How can a binder grip a surface that mixes positive charge with aromatic rings? This site on a DUF3465 domain-containing protein from Pseudomonadota sets arginines and lysines, which invite polar partners, beside tyrosines, which offer faces for packing. The binder is a helical miniprotein of 87 residues. All structures and binding outcomes here are computed, with no experiment behind them.

Target sequence: MMSSRFPALMLAGLTGLAASCLSSPAQARWGWKQEAPAASSMPATCNNQDFLNKQQDYENGGAKGDTPVHICGTVRAVSAKARHTRSGWHGYFYVTVAPNISIRIVTNLDEMHTPSWPWVNKGDQVEVVGRYYYDSYRKQGIDWTHRGTGKSWPIPGSVTVNGTKYD

Starting binder: QEEEEEEELLRKFIRRLFEAEEEFVELVRSGESVSTLRKKIRQTFQRAEELLLQLGSNSSIDEVVERMLDAHEKRLMALIKRKEEEQ

This is the structural model for those sequences.
């Protein structure tokens, strides 16, 4: 499937970096600038509980924007083919991060240095650093899993498969 | 052979969606908390999306499946919203 990141979220206009302007100006913004606190808000090592806490906050409507995460687990499903989207070729897989909980991993193959897709398989042990996005229960995942950064996302990501790092 | 496997996966996907909706309705009727219901929605969709990854579908099948999933999600969320409004 194509990336679940909608142009509307990318086109959120004034919400891309800034949070809600409803509360007091200072307080309304501190919790919404997810793009700025990269080093302090991303676990240096795998921390699945951190991800699970973030996921719950987004699913409950308490968080906005994208947030960095660092997860590890077992690959549960892998897309049979790479898929072409407007932003390039993508490979998709799911990683089990807790009992009965898995999350979609989105790899932009045009931005990574990888072998031909697929380079992950069911049962592989992986570690993923990337950008958690949430549009709805069905449309959430971890993208920006490559080392390149930009103005909109300053945190390099990666996928490590059975000890071999791809970025 | 490959088309038969994809058709079987699609039938399995559709059956799972109907089963998940029935399970969800029963959880709502049994008085489950909104928090539990939200976790169930996530689990339901992660399983559906995982199954879809195994399909080598073309864009027209993808569009139909996307519409079915969107409608299903809207139905489940409407049940949660109604429960929240009863508070």
């Amino acid at each position: 499937m194509m990336s679940s990141r909608f142009p509307a979220l990318m086109l959120a206009g004034l919400t891309g970096l800034a949070a809600s302007c409803l509360s007091s100006p200072a307080q309304a913004r501190w919790g919404w600038k997810q793009e700025a606190p990269a080093a302090s808000s991303m676990p240096a090592t795998c921390n699945n509980q951190d991800f699970l806490n973030k996921q719950q906050d987004y699913e409950n409507g308490g968080a906005k924007g994208d947030t960095p995460v660092h997860i590890c687990g077992t690959v549960r499903a892998v897309s049979a083919k790479a898929r072409h989207t407007r932003s390039g070729w993508h490979g998709y897989f799911y990683v089990t991060v807790a009992p009965n909980i898995s999350i979609r991993i989105v790899t932009n193959l045009d931005e990574m240095h990888t072998p031909s897709w697929p380079w992950v398989n069911k049962g592989d042990q992986v570690e993923v650093v990337g950008r958690y996005y949430y549009d709805s229960y069905r449309k959430q995942g971890i993208d920006w899993t490559h080392r390149g950064t930009g103005k909109s996302w300053p945190i390099p990501g990666s996928v490590t498969v059975n000890g071999t790092k791809y970025d | 052979q490959e088309e038969e496997e994809e058709e079987e996966l699609l039938r399995k996907f559709i059956r799972r969606l109907f089963e998940a909706e029935e399970e969800f309705v029963e959880l709502v009727r049994s008085g489950e908390s909104v928090s539990t219901l939200r976790k169930k929605i996530r689990q339901t969709f992660q399983r559906a999306e995982e199954l879809l990854l195994q399909l080598g579908s073309n864009s027209s099948i993808d569009e139909v499946v996307e519409r079915m999933l969107d409608a299903h999600e809207k139905r489940l969320m409407a049940l949660i919203k109604r429960k929240e409004e009863e508070q």

Each variant is built from and compared with the running best, initially the starting binder. Substituted residues are always the binder's, and the partners they touch are the target's.

## Variant 1

Problem: I41 rests on target Y137, Q46 hydrogen-bonds to the S102 backbone, L53 nestles among V78, S79 and Y92 to Y94, and E73 hydrogen-bonds to S136 and the Y137 and R138 backbone. Is I41W+Q46T+L53M+E73V bad news for binding?

Solution: Yes, predicted binding suffers badly, and no reliable complex emerges. Valine cannot make E73's hydrogen bonds, which may contribute.

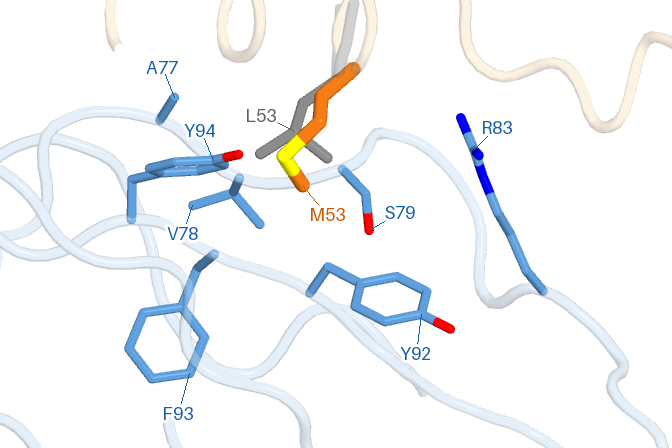
L53M near target V78, Y92 and Y94, with the old side chain gray, the new one orange and target residues blue. In every panel, a dashed line is a polar contact in that particular model; the discussion ignores those that don't recur across predictions.

## Variant 2

Problem: E49 forms salt bridges with target R104 and R138, while I41 and E73 meet Y137. Would you expect I41F+E49G+E73W to loosen the hold?

Solution: Yes, the predicted hold loosens greatly, leaving no dependable pose. Removing two acids near arginines probably hurts, and glycine may weaken the helix.

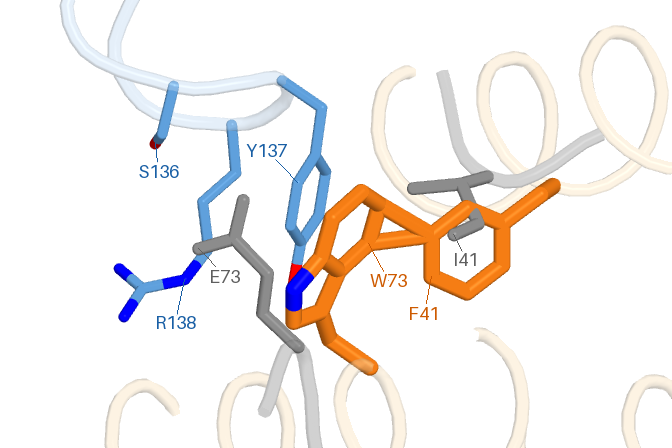
E73W and I41F beside target S136, Y137 and R138.

## Variant 3

Problem: E50 pairs with target R76, D70 pairs with R138 and K139, and E73 hydrogen-bonds along S136 to R138. Judge E50D+D70E+E73D: does binding drop?

Solution: Yes, predicted binding drops steeply, and placement becomes uncertain. Every charge is preserved, which suggests that side-chain reach matters.

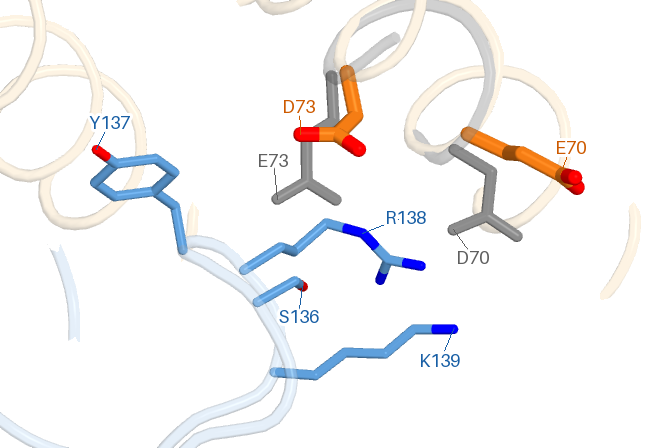
E73D and D70E, overlaid on the earlier pose, beside target S136 to K139.

## Variant 4

Problem: R38 hydrogen-bonds to target Y137 and the E59 backbone, R47 and E50 face R76, and D70 bridges R138 and K139. Does R38K+R47E+E50T+D70E hold on as well as before?

Solution: No, it is predicted to hold less well. In a shifted pose, T50 hydrogen-bonds to R76, but K38 loses its hydrogen bonds and positions 50 and 70 their salt bridges. These losses plausibly outweigh removing R47's repulsion.

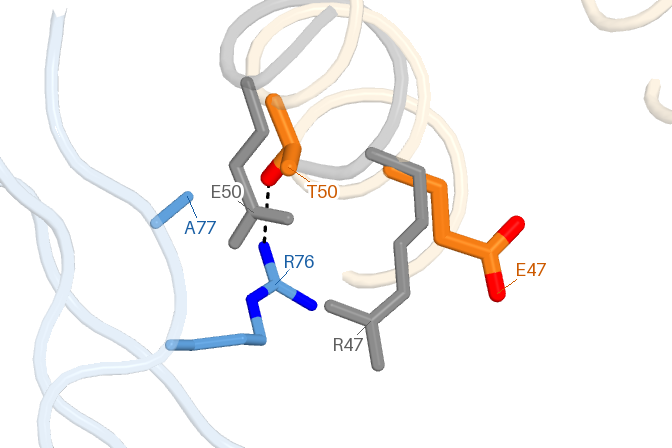
E50T and R47E near target R76 and A77, with the old binder overlaid on the new pose.

## Variant 5

Problem: R42 pairs with target E59, E49 and E66 pair with R138, and L53 lies against Y94. Evaluate R42E+E49P+L53F+E66D: better, worse or equivalent?

Solution: It is a far worse predicted binder, without a trustworthy pose. Proline probably disrupts helix 2, and E42 may repel target E59.

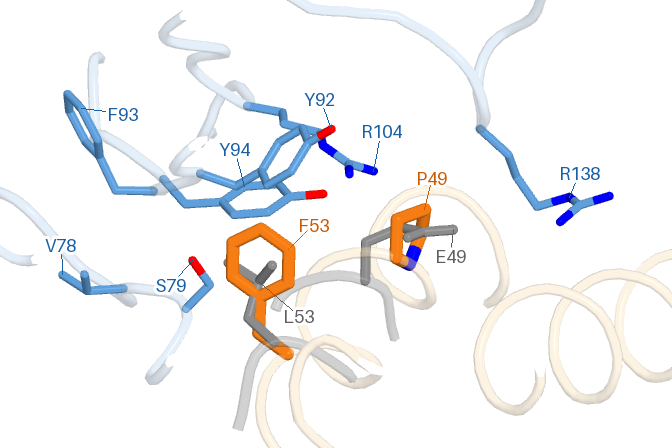
L53F and E49P near target Y92, Y94, R104 and R138.

## Variant 6

Problem: R42 bridges to target E59, Q43 grazes N100, F45 leans on R138, and L53 covers V78 and Y94. Is R42Q+Q43E+F45K+L53A likely to make the binder stickier?

Solution: No, it is predicted to be much less sticky, with no settled placement. Alanine probably leaves a packing gap, while lysine brings positive charge toward R138.

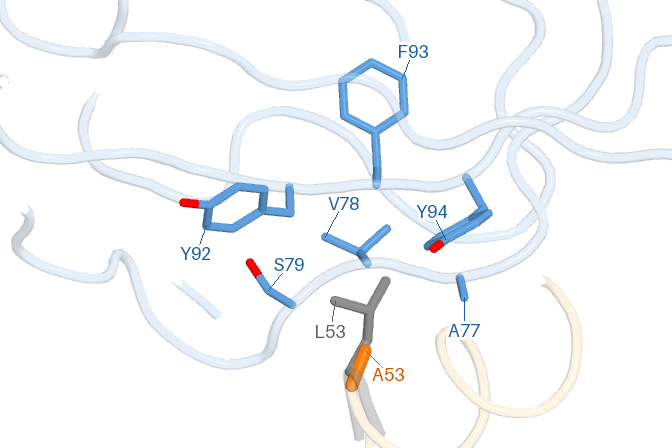
L53A, overlaid on the earlier pose, near target V78, Y92 and Y94.

## Variant 7

Problem: Q46 hydrogen-bonds to the target's S102 backbone, and E66 pairs with R138. Is Q46V+E66D bad news for binding?

Solution: Yes, predicted binding suffers. D66 keeps the salt bridge, while V46 touches Y94 and S102 without a hydrogen bond. The pose shifts and binder R38 and E50 also lose hydrogen bonds, so a weakened polar network may be responsible.

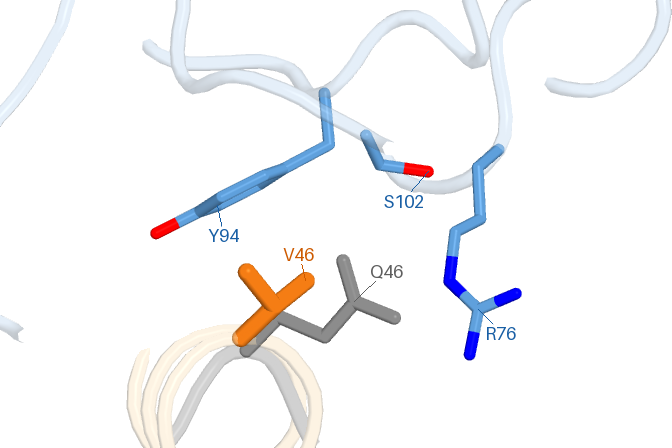
Q46V near target Y94 and S102, with the old binder overlaid on the new pose.

## Variant 8

Problem: F45 and L69 press against target R138, L53 touches Y92 to Y94, and D62 has no regular partner. Would you expect F45L+L53I+D62E+L69F to loosen the hold?

Solution: Yes, the modelled hold loosens. L45 and F69 still meet R138, E62 pairs with R83, and I53 trades Y92 and F93 for A77 and a backbone hydrogen bond to A80. These contacts do not readily explain the decline.

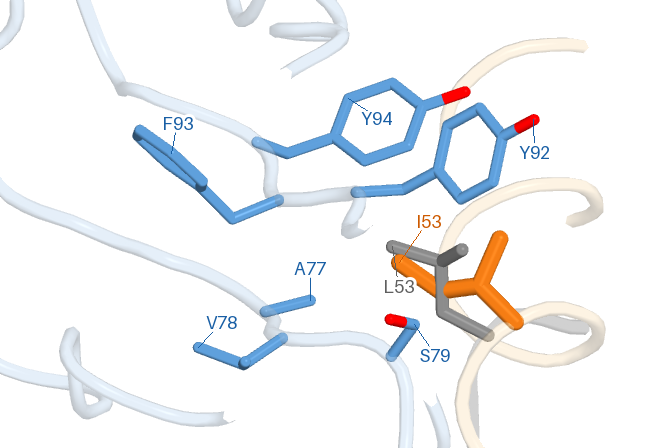
L53I among target A77 to S79 and Y92 to Y94.

## Variant 9

Problem: F45 lies against target R138, and E66 balances that arginine's charge. Judge F45R+E66P: does binding drop?

Solution: Yes, predicted binding drops sharply, with no convincing complex. Repulsion between arginines and a proline in helix 3 are both plausible causes.

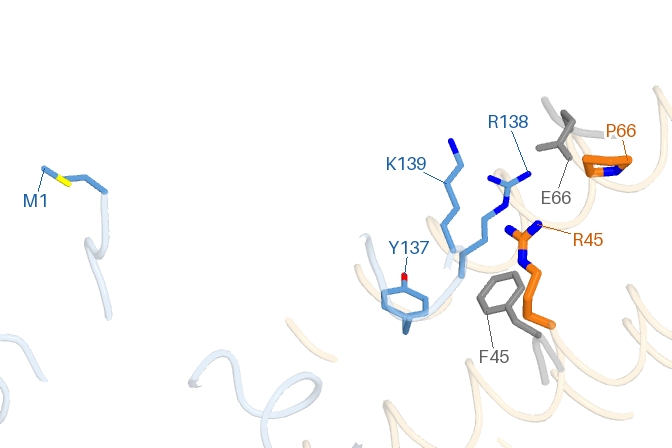
F45R and E66P near target Y137, R138 and K139.

## Variant 10

Problem: L53 touches target V78, S79 and Y92 to Y94, while loop residue G56 has no lasting contact. Does L53I+G56R hold on as well as before?

Solution: Yes, it is predicted to hold even better and becomes the running best. I53 adds A77 packing and a backbone hydrogen bond to A80, while R56 brushes A80 and K81. A closer fit here may help, though neither substitution is tested alone.

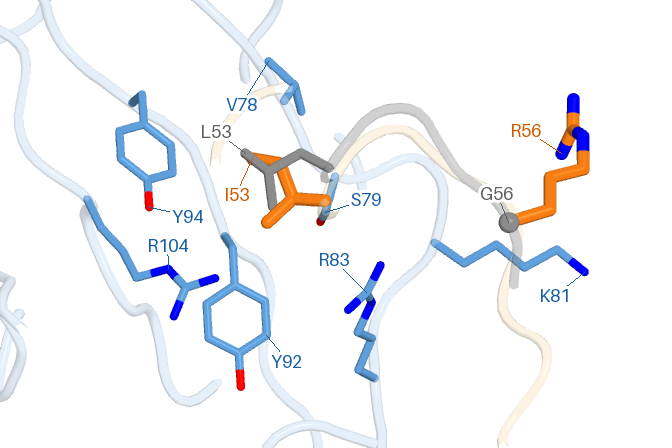
L53I and G56R near target V78, S79, K81 and Y94.

## Variant 11

Problem: Q46 and E73 hydrogen-bond to target backbone, R47 sits near R76, and D62 lacks a steady partner. Evaluate Q46V+R47F+D62Y+E73Q: better, worse or equivalent?

Solution: Predicted binding is far worse, and the pose is unresolved. Losing Q46's hydrogen bond and E73's charge may both matter.

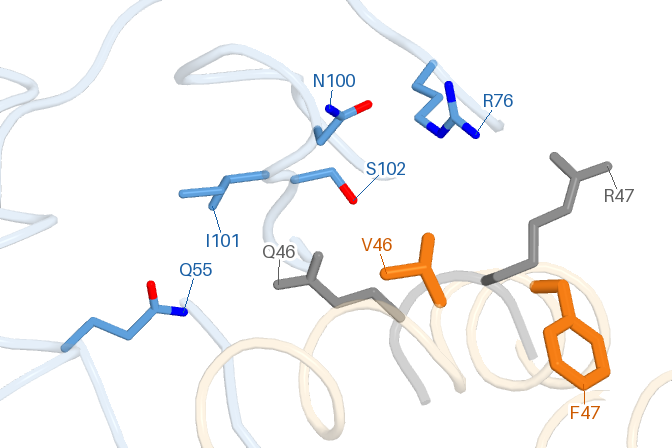
Q46V and R47F, overlaid on the earlier pose, near target R76, N100 and S102.

## Variant 12

Problem: R38 now hydrogen-bonds to target N60 and rests on Y137, while E66 pairs with R138. Is R38Y+E66Y likely to make the binder stickier?

Solution: No, it is predicted to be far less sticky. Neither tyrosine finds a steady partner, and binder Q46, D70's neighbor on R138 E49, and I53 lose some packing. The lost contacts probably outweigh gains elsewhere, including a salt bridge from binder E73 to R138.

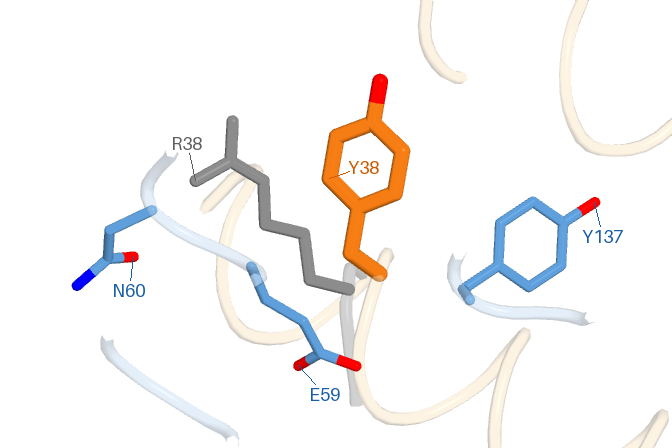
R38Y near target E59, N60 and Y137.

## Variant 13

Problem: I53 fits against target A77 to A80, Y92 and Y94, Q54 skims V78, S59 has no regular partner, and E73 hydrogen-bonds along S136 to R138. Is I53Q+Q54M+S59W+E73A bad news for binding?

Solution: Yes, predicted binding suffers severely, leaving no credible pose. Likely costs are the nonpolar packing at 53 and the hydrogen bonds at 73.

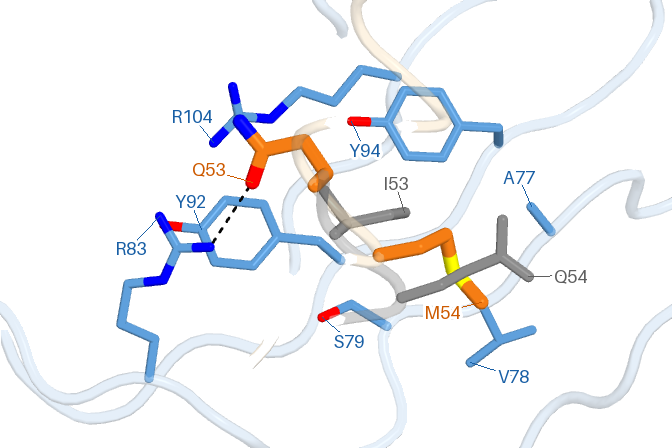
I53Q and Q54M near target A77, V78, Y92 and Y94.

## Variant 14

Problem: E50 pairs with target R76, hydrogen-bonds to S102 and touches A77 and Y94, while A20 and D62 make no steady contact. Would you expect A20F+E50I+D62E to loosen the hold?

Solution: No, the predicted hold tightens, making this the running best. I50 lies against R76 and Y94, E62 reaches R83, and binder R56 gains a backbone hydrogen bond to K81. F20 stays out of steady contact. Nonpolar packing and the new salt bridge may repay E50's lost bonds.

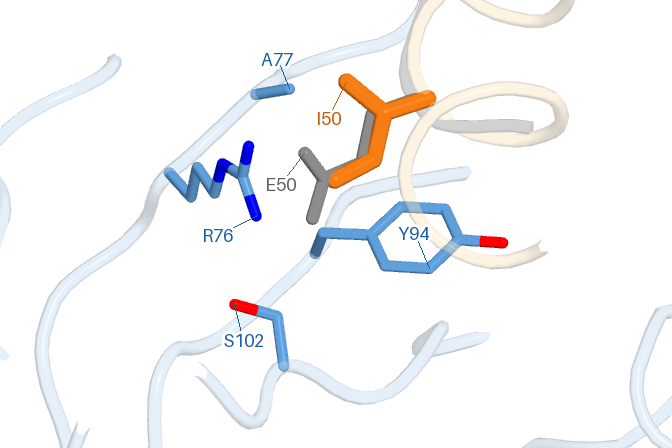
E50I beside target R76, A77, Y94 and S102.

## Variant 15

Problem: F45 and E66 engage target R138, I50 touches R76 and Y94, and N58 has no consistent partner. Judge F45D+I50L+N58E+E66Y: does binding drop?

Solution: Yes, computed binding drops heavily, with no reliable placement. Removing both a packing partner and a salt bridge from R138 is a plausible cause.

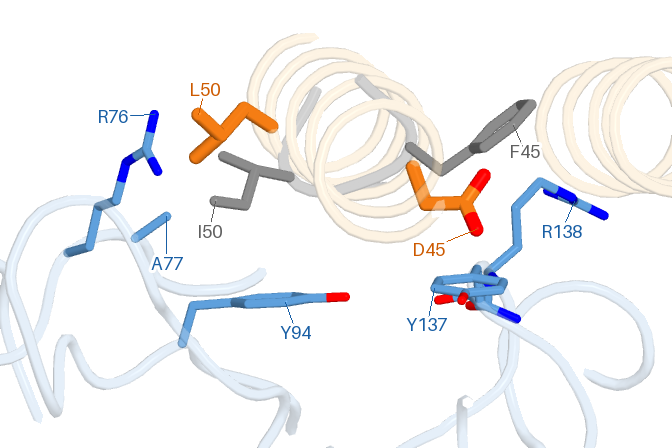
I50L and F45D, overlaid on the earlier pose, near target R76, Y94 and R138.

## Variant 16

Problem: F45, E49 and E66 surround target R138, E49 also pairs with R104, and M77 rests on Y137. Does F45L+E49D+E66H+M77V hold on as well as before?

Solution: Yes, it is predicted to hold even better and becomes the running best. R138 now meets L45 through packing, D49 through a salt bridge and H66 through a hydrogen bond, while V77 still touches Y137. The R104 bridge is lost, but binder Q43 gains a hydrogen bond to the N100 backbone and Q46 meets Y94. The overall fit may improve, though no single substitution can be credited.

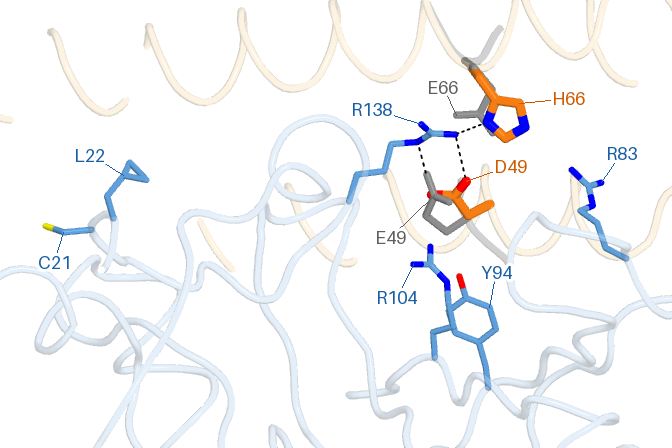
E49D and E66H near target R83, Y94, R104 and R138.

## What this target wants

Variant 16 is the overall best, with far better predicted binding than the start. It carries A20F+F45L+E49D+E50I+L53I+G56R+D62E+E66H+M77V.

Final binder: QEEEEEEELLRKFIRRLFEFEEEFVELVRSGESVSTLRKKIRQTLQRADILLIQLRSNSSIEEVVHRMLDAHEKRLVALIKRKEEEQ

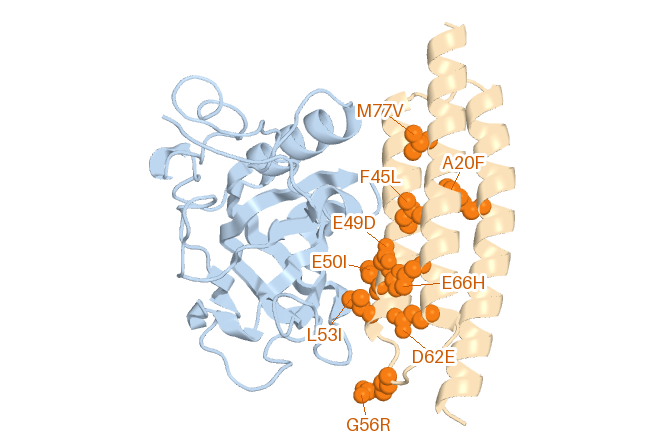
The final complex, with the target pale blue, the binder pale orange and side chains that differ from the start as orange spheres.

Because substitutions come in groups, preferences at single positions are inferences. Around target Y137 and R138, the predictions favor nonpolar side chains at binder positions 41, 45, 69 and 77, acids at 49, 70 and 73, and glutamate or histidine at 66. Near target Y94 they favor isoleucine at binder positions 50 and 53. Binder R38 and Q46 supply hydrogen bonds, while R42 and E62 pair with target E59 and R83.

The predictions disfavor replacing binder E73, even with aspartate or glutamine. They also argue against charge at 45, a small or polar residue at 53, tyrosine at 66, and proline or glycine in the contacting helices.